A tryptophan sits in a loop at one edge of the site on this target, flavodoxin from Treponema. Beside it runs a β-strand, with helices on either side.

Target sequence: MKKLILTLLVGGLLMTGAFAKTAFVYFSATGTTERMAKNAAHAMEADIFEIQPVQKYTKADLNWRNKKSRATVECNDPENRPAIANKIDISDYDTIVLCYPIWWGRAPKIVCTFVENQNWSGKKLGTLCTSGSSGLGKRL

Starting binder, a 71-residue minibinder: MSKEEKLNAILKRAREAGADDDEYEDVYIYVSSLDPISALSSLDLKPEDSKNIVRAKSMKDVLIALFKMLN

Predicted structure:
């Protein structure tokens, strides 16, 4: 015990074996989620990464009144997995705070692309979801 | 540092950055069971999960809820 404690203090016990790291990973279509995620990560002194779509969402893509808009079509297709343009390596983080807008009570499918491509073993996942005028009680 | 001191430092950094007054329509914060296998199933807001979801409208309240979720 004493030698182990001394070794850990010299070898960086306070930092090496118990180094808990938090990363924010966000997807934002209109900037609201981005502003929230960046401010929260700054306050918590956490790293932050953006999920960047290969194909950026345009204003027309985000038109929820159009049943043929990209966001509507993606939302209604449970198998849709839009491609991510950038690599995000979360291997060094113990906790991931995933931030995204809620689309019809659901995560954007690009967030599903990110999540299913990660190794979550030994990690904690928290979520921050932004909503415009729809609340949790609105079924969407 | 104690939990209270850590939270106070977080809120101080937000205030100094001018962010603690930011307002949002709704931010839903939730802690699921942190089961990596079920991570996909935890992404959607569902009415049956309402007791496990914290609703916040300010950056201050987002940070308070998030701090409690992680600790």
């Amino acid at each position: 015990m004493k030698k182990l404690i001394l070794t850990l203090l010299v070898g960086g016990l306070l930092m090496t074996g118990a180094f808990a790291k938090t990363a924010f990973v966000y997807f934002s279509a209109t900037g609201t989620t981005e502003r929230m995620a960046k401010n929260a990560a700054h306050a918590m002194e956490a790293d932050i990464f953006e999920i960047q779509p290969v194909q950026k969402y345009t204003k027309a893509d985000l038109n929820w009144r159009n049943k043929k808009s990209r966001a509507t079509v993606e939302c209604n297709d449970p198998e849709n997995r839009p491609a991510i343009a950038n690599k995000i390596d979360i291997s060094d983080y113990d906790t991931i705070v995933l931030c995204y807008p809620i689309w019809w009570g659901r995560a954007p499918k690009i967030v599903c692309t990110f999540v299913e491509n990660q190794n979550w073993s030994g990690k904690k996942l928290g979520t921050l979801c932004t909503s415009g005028s729809s609340g949790l009680g609105k079924r969407l | 540092m104690s939990k209270e001191e850590k939270l106070n430092a977080i809120l101080k950094r937000a205030r100094e950055a001018g962010a603690d007054d930011d307002e949002y329509e709704d931010v839903y914060i939730y802690v699921s069971s942190l089961d990596p296998i079920s991570a996909l199933s935890s992404l959607d807001l569902k009415p049956e999960d309402s007791k496990n979801i914290v609703r916040a409208k300010s950056m201050k309240d987002v940070l308070i809820a998030l701090f409690k979720m992680l600790n």

The binder lays its own strand along the target's Thr127 to Ser131. Its first and third helices meet the target's Met36 to Met44 region, and its second reaches Trp120 and the surface around Val115. Every structure and every change in binding described here is computed, not measured. Each mutant is compared with the parent, the best design up to that point.

The first mutant, S33E, changes a binder loop serine that has no lasting contact with the target. It is predicted to bind on a par with the parent. The glutamate finds no partner either, which probably explains why the added charge matters so little.

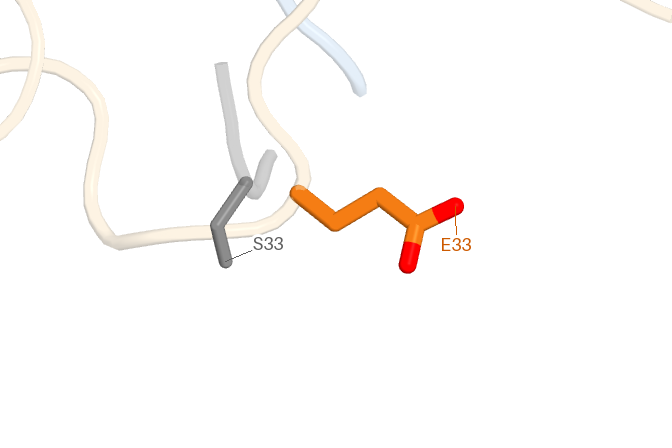
S33E is shown with no target residue near enough to draw; in the close-ups, old side chains are gray, new ones orange and target residues blue. Only one of the repeated predictions is pictured each time, with dashes for its possible hydrogen bonds; only those that persist from model to model count as bonds in the text.

L40S replaces a leucine in the binder's second helix that rests against the target's Cys112, Val115 and Glu116. Predicted affinity does not move. Serine gives up Val115 but still touches the other two and hydrogen-bonds to Glu116, so a polar contact may make up for the lost hydrophobic one.

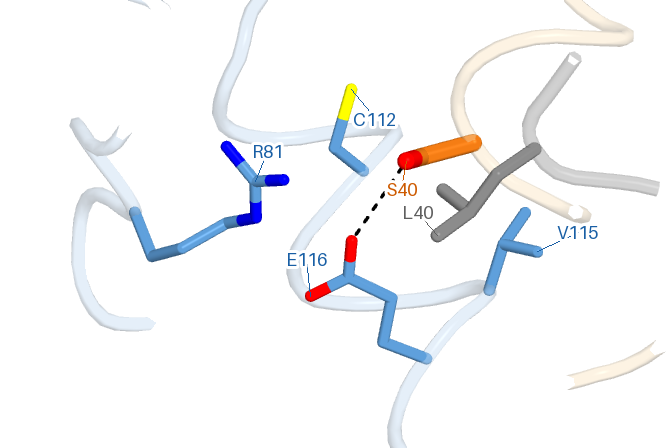
L40S is shown with the target's Arg81, Cys112, Val115 and Glu116.

A19T+Y30T alters a binder loop alanine touching the target's Asn39 and a strand tyrosine that lies against the target's Thr127 and pairs with its backbone. The computed outcome is positive for binding, and this mutant becomes the parent. Thr19 still touches Asn39, while Thr30 keeps the pairing and adds a hydrogen bond to Thr127. The binder's Glu25 also gains a salt bridge to the target's Arg139. Threonine's β-branched shape suits a strand, which may help, but neither mutation can take the credit alone.

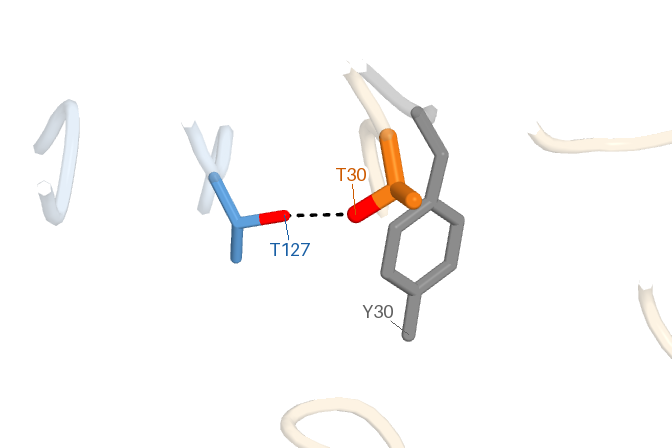
Y30T is shown with the target's Thr127.

Next comes I10M+E23D. The binder's Ile10, in the first helix, leans on the target's Ala43 and Met44, while its Glu23 only grazes the target's Arg35. The prediction is a decline in binding. Both new residues keep those contacts, but the binder's Leu63 loses touch with Met44. A flexible methionine may disturb the packing there, though the shorter acid could also contribute.

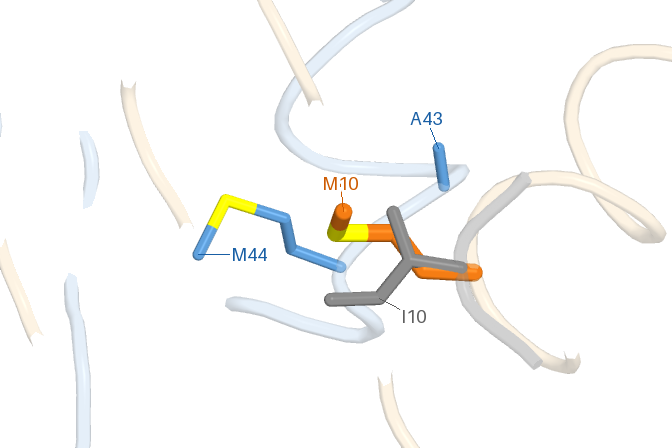
I10M is shown with the target's Ala43 and Met44.

In D22E+T30V, the outgoing loop aspartate makes a salt bridge to the target's Arg35 and a hydrogen bond to its Asn39, and the outgoing threonine bonds to its Thr127. This mutant is expected to rank alongside the parent as a binder. Glu22 retains both polar links, and Val30 preserves the backbone pairing. Valine has threonine's shape without the hydroxyl, so that group seems dispensable, at least in this combination.

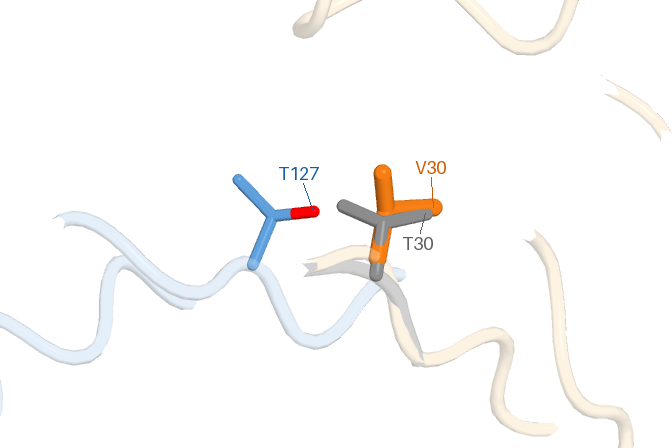
T30V is shown with the target's Thr127.

Y24A removes a binder loop tyrosine that lies against the target's Arg35 and Met36. In predicted binding, it makes the binder inferior to the parent. Alanine reaches neither residue. The binder's Asp22 also loses its hydrogen bond to the target's Asn39, and its Val27 loses contact with Met36. The broad ring probably both covers this helix face and holds its neighbors in position.

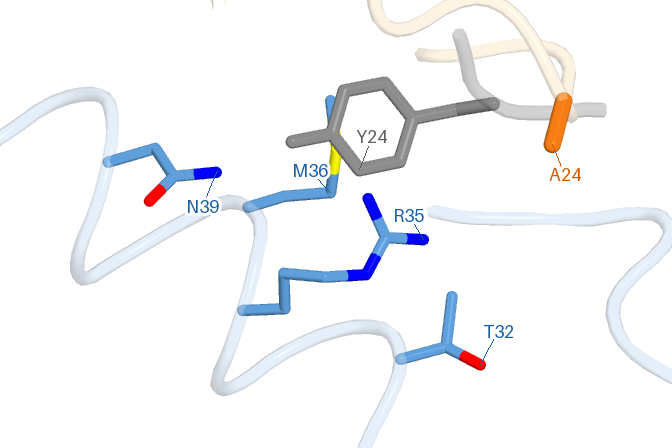
Y24A is shown with the target's Thr32, Arg35, Met36 and Asn39.

A39G takes the methyl group from a binder alanine in the second helix that touches the target's Trp120. Modelled affinity stays level. Glycine makes no consistent contact, and the binder's Leu43 no longer lies against the target's Tyr100. The small contact with the tryptophan appears to contribute little.

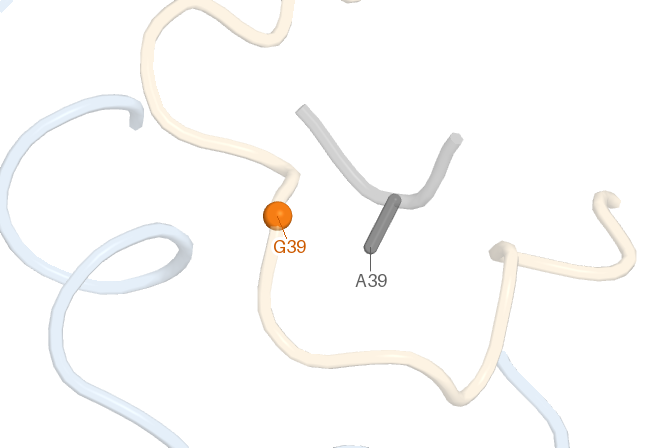
A39G is shown with the old binder overlaid on the new pose and no target residue near enough to draw.

T19N+V27I changes the binder threonine beside the target's Asn39 and a strand valine that sits against the target's Met36 and Leu128. The computed result is negative for binding. Yet Asn19 adds a hydrogen bond to Asn39, and Ile27 keeps valine's partners while reaching the target's Thr130. These contacts do not explain the decline. Crowding by the larger isoleucine is possible, but the two effects cannot be separated.

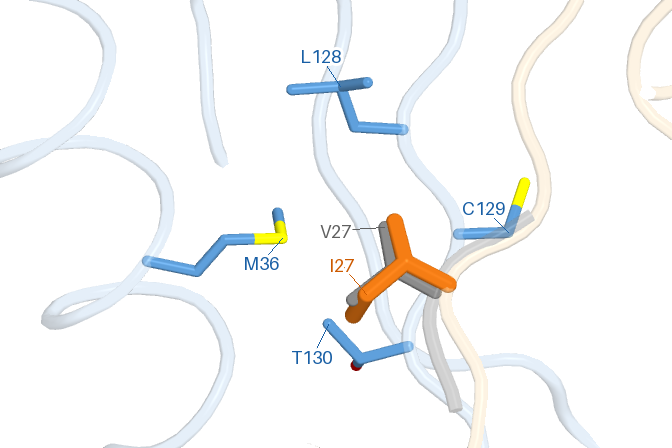
V27I is shown with the target's Met36, Leu128, Cys129 and Thr130.

A39E+V62I replaces the binder alanine touching the target's Trp120 and a third-helix valine touching its Leu128. No change in binding is predicted. Glu39 has no settled partner, while Ile62 keeps Leu128 and extends to the target's Met36. There seems to be room for an extra carbon at position 62, and losing the alanine's contact again looks tolerable.

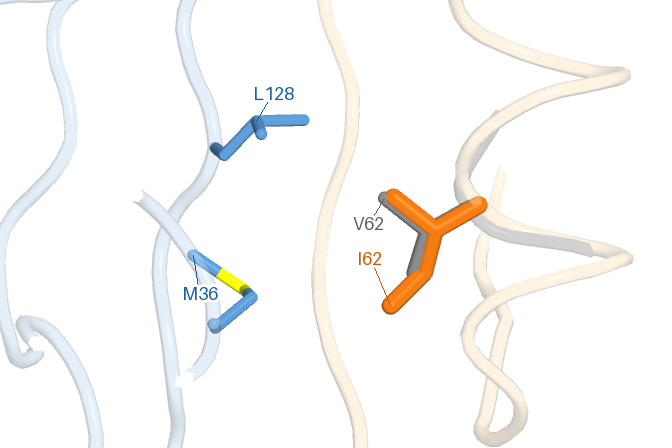
V62I is shown with the target's Met36 and Leu128.

I29H swaps out an isoleucine in the binder's strand that rests on the target's Leu128. The mutant is predicted to rank below the parent as a binder. Histidine makes a backbone hydrogen bond with the target's Thr127 but loses Leu128, and the binder's Val27 loses the target's Met36. A polar ring is probably a poor substitute for a branched hydrocarbon in this hydrophobic cluster.

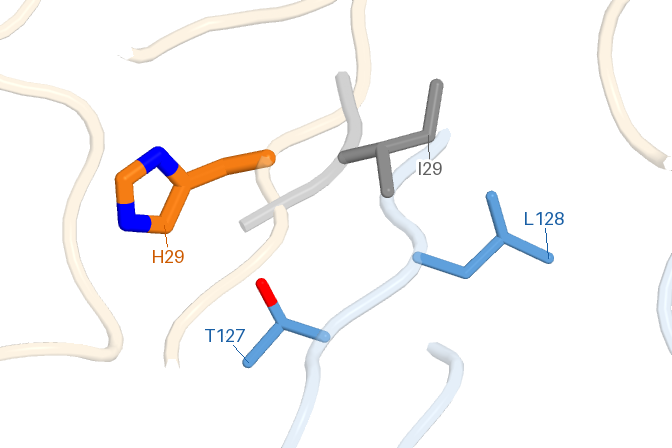
I29H is shown with the target's Thr127 and Leu128.

L43Y+L45N replaces two binder leucines. Leu43, in the second helix, makes a backbone hydrogen bond to the target's Tyr100 and nestles among that residue, Ala107, Val111, Cys112 and Val115. Leu45, in the following loop, touches the target's Ile102 and Cys129 and pairs with the backbone of Gly105. The mutant is expected to bind about as well as the parent. Tyr43 keeps only Tyr100, and Asn45 merely brushes Gly105. New contacts from the binder's Tyr28 to the target's Ile102, and from its Pro36 to the target's Trp120 and Leu125, may offset these losses.

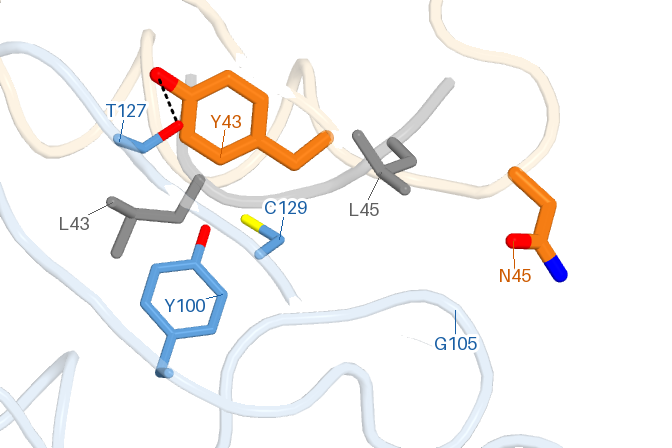
L43Y+L45N is shown with the target's Tyr100, Gly105, Thr127 and Cys129, with the old binder overlaid on the new pose.

L34G strips the side chain from a leucine just past the binder's strand, which only skims the target's Trp120 and Lys123. Predicted affinity moves upward, and this mutant becomes the parent. Gly34 forms a backbone-to-backbone hydrogen bond with Lys123. Glycine can adopt angles that leucine cannot, which may let the pairing run further along the target. The binder's Glu25 loses its salt bridge to the target's Arg139, so that link does not seem essential.

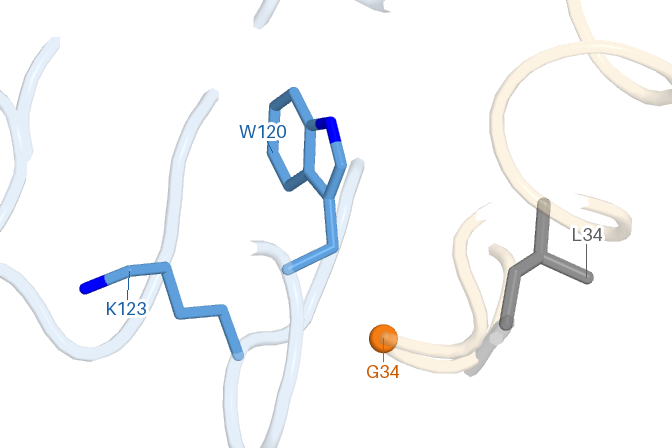
L34G is shown with the target's Trp120 and Lys123.

N71Q lengthens the binder's last residue, an asparagine with no persistent hold on the target. The computed outcome is flat for binding. Gln71 makes a backbone hydrogen bond with the target's Lys124, but a bond at a potentially mobile chain end is probably worth little.

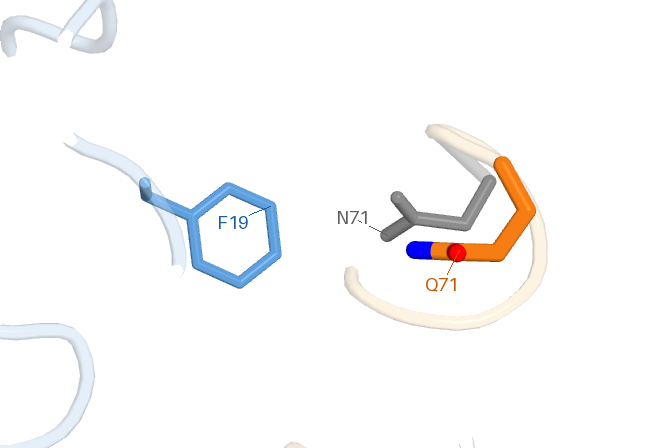
N71Q is shown with the target's Phe19.

K6Y replaces a lysine in the binder's first helix that does not regularly reach the target. The prediction is again no change in binding. Tyr6 meets the target's Phe19, an aromatic pairing that may be too peripheral to matter.

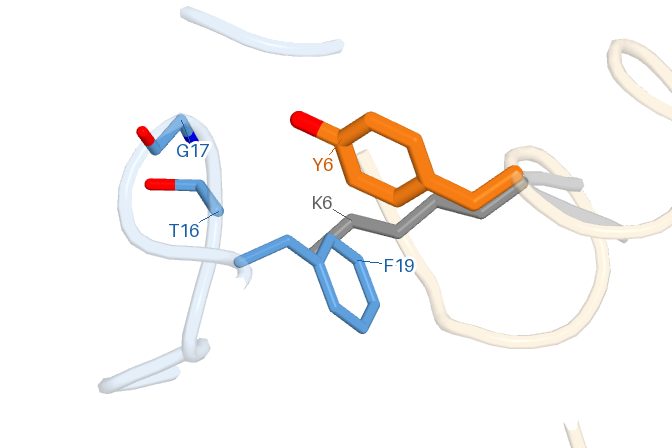
K6Y is shown with the target's Thr16, Gly17 and Phe19, with the old binder overlaid on the new pose.

L43T+N71E changes the binder leucine held among the target's Tyr100, Val111, Cys112 and Val115, along with the unengaged terminal asparagine. This mutant is predicted to bind less well than the parent. Thr43 loses all those partners, Glu71 hardly reaches the target's Lys124, and the binder shifts, breaking the backbone bond between its Gly34 and the target's Lys123. Threonine may be too short and too poor a helix former here, whereas tyrosine still reached Tyr100. The terminal charge could also play a part.

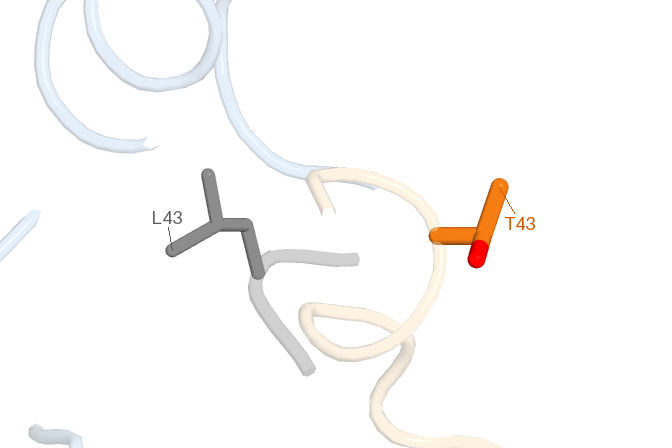
L43T is shown with the old binder overlaid on the new pose and no target residue near enough to draw.

F67Y adds a hydroxyl to a phenylalanine in the binder's third helix that makes no stable contact with the target. In modelled binding, it leaves the binder on a par with the parent. Tyrosine is equally unengaged, so the position appears to lie outside the working interface.

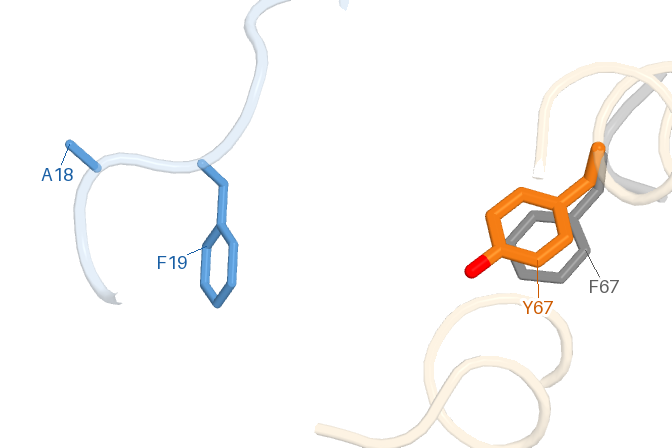
F67Y is shown with the target's Ala18 and Phe19.

R13M replaces an arginine in the binder's first helix that lies against the target's Ala43 and Glu45, hydrogen-bonding to the backbone of the former and forming a salt bridge with the latter. Predicted affinity holds steady. Methionine keeps both packing contacts and neither polar link, suggesting that a long side chain serves here without the charge.

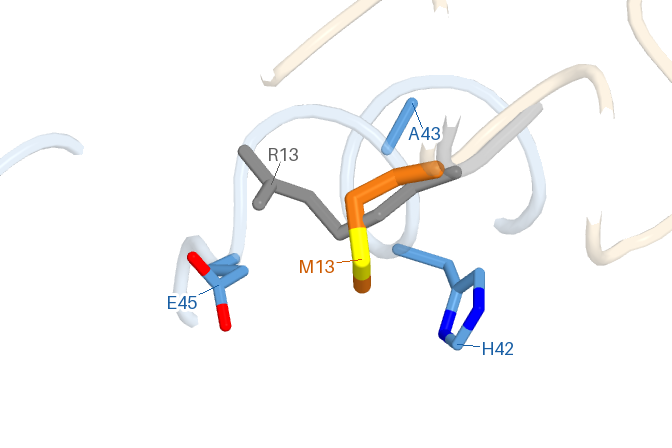
R13M is shown with the target's His42, Ala43 and Glu45.

The best design overall carries A19T+Y30T+L34G. It is predicted to bind better than the starting binder, and its interface is modelled with confidence.

Final binder: MSKEEKLNAILKRAREAGTDDDEYEDVYITVSSGDPISALSSLDLKPEDSKNIVRAKSMKDVLIALFKMLN

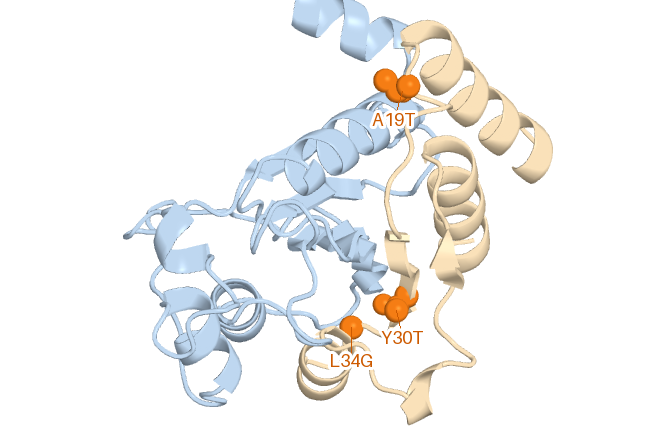
The whole final complex is shown with the target pale blue, the binder pale orange and the side chains that differ from the start as orange spheres.

For this target, the predictions favor a binder strand whose positions 26, 28, 30, 32 and 34 pair with the target's backbone from Ser131 to Lys123. A small β-branched residue suits position 30, and glycine suits 34. The binder's Val27 and Ile29 provide hydrophobic cover for the target's Leu128, and its Tyr24 provides a broad ring over the target's Met36. In the modelled complex, the binder's Ile10, Met59, Val62, Leu63 and Leu66 complete this hydrophobic face, though Met59, Leu63 and Leu66 remain untested. Binder position 43 seems to need a side chain large enough to reach the target's Tyr100.

The predictions argue against alanine at binder position 24, histidine at 29, and the pairs I10M+E23D, T19N+V27I and L43T+N71E. They tolerate the substitutions tried at binder positions 6, 13, 33, 39, 40 and 67, and show little reward for contacts added at the rim.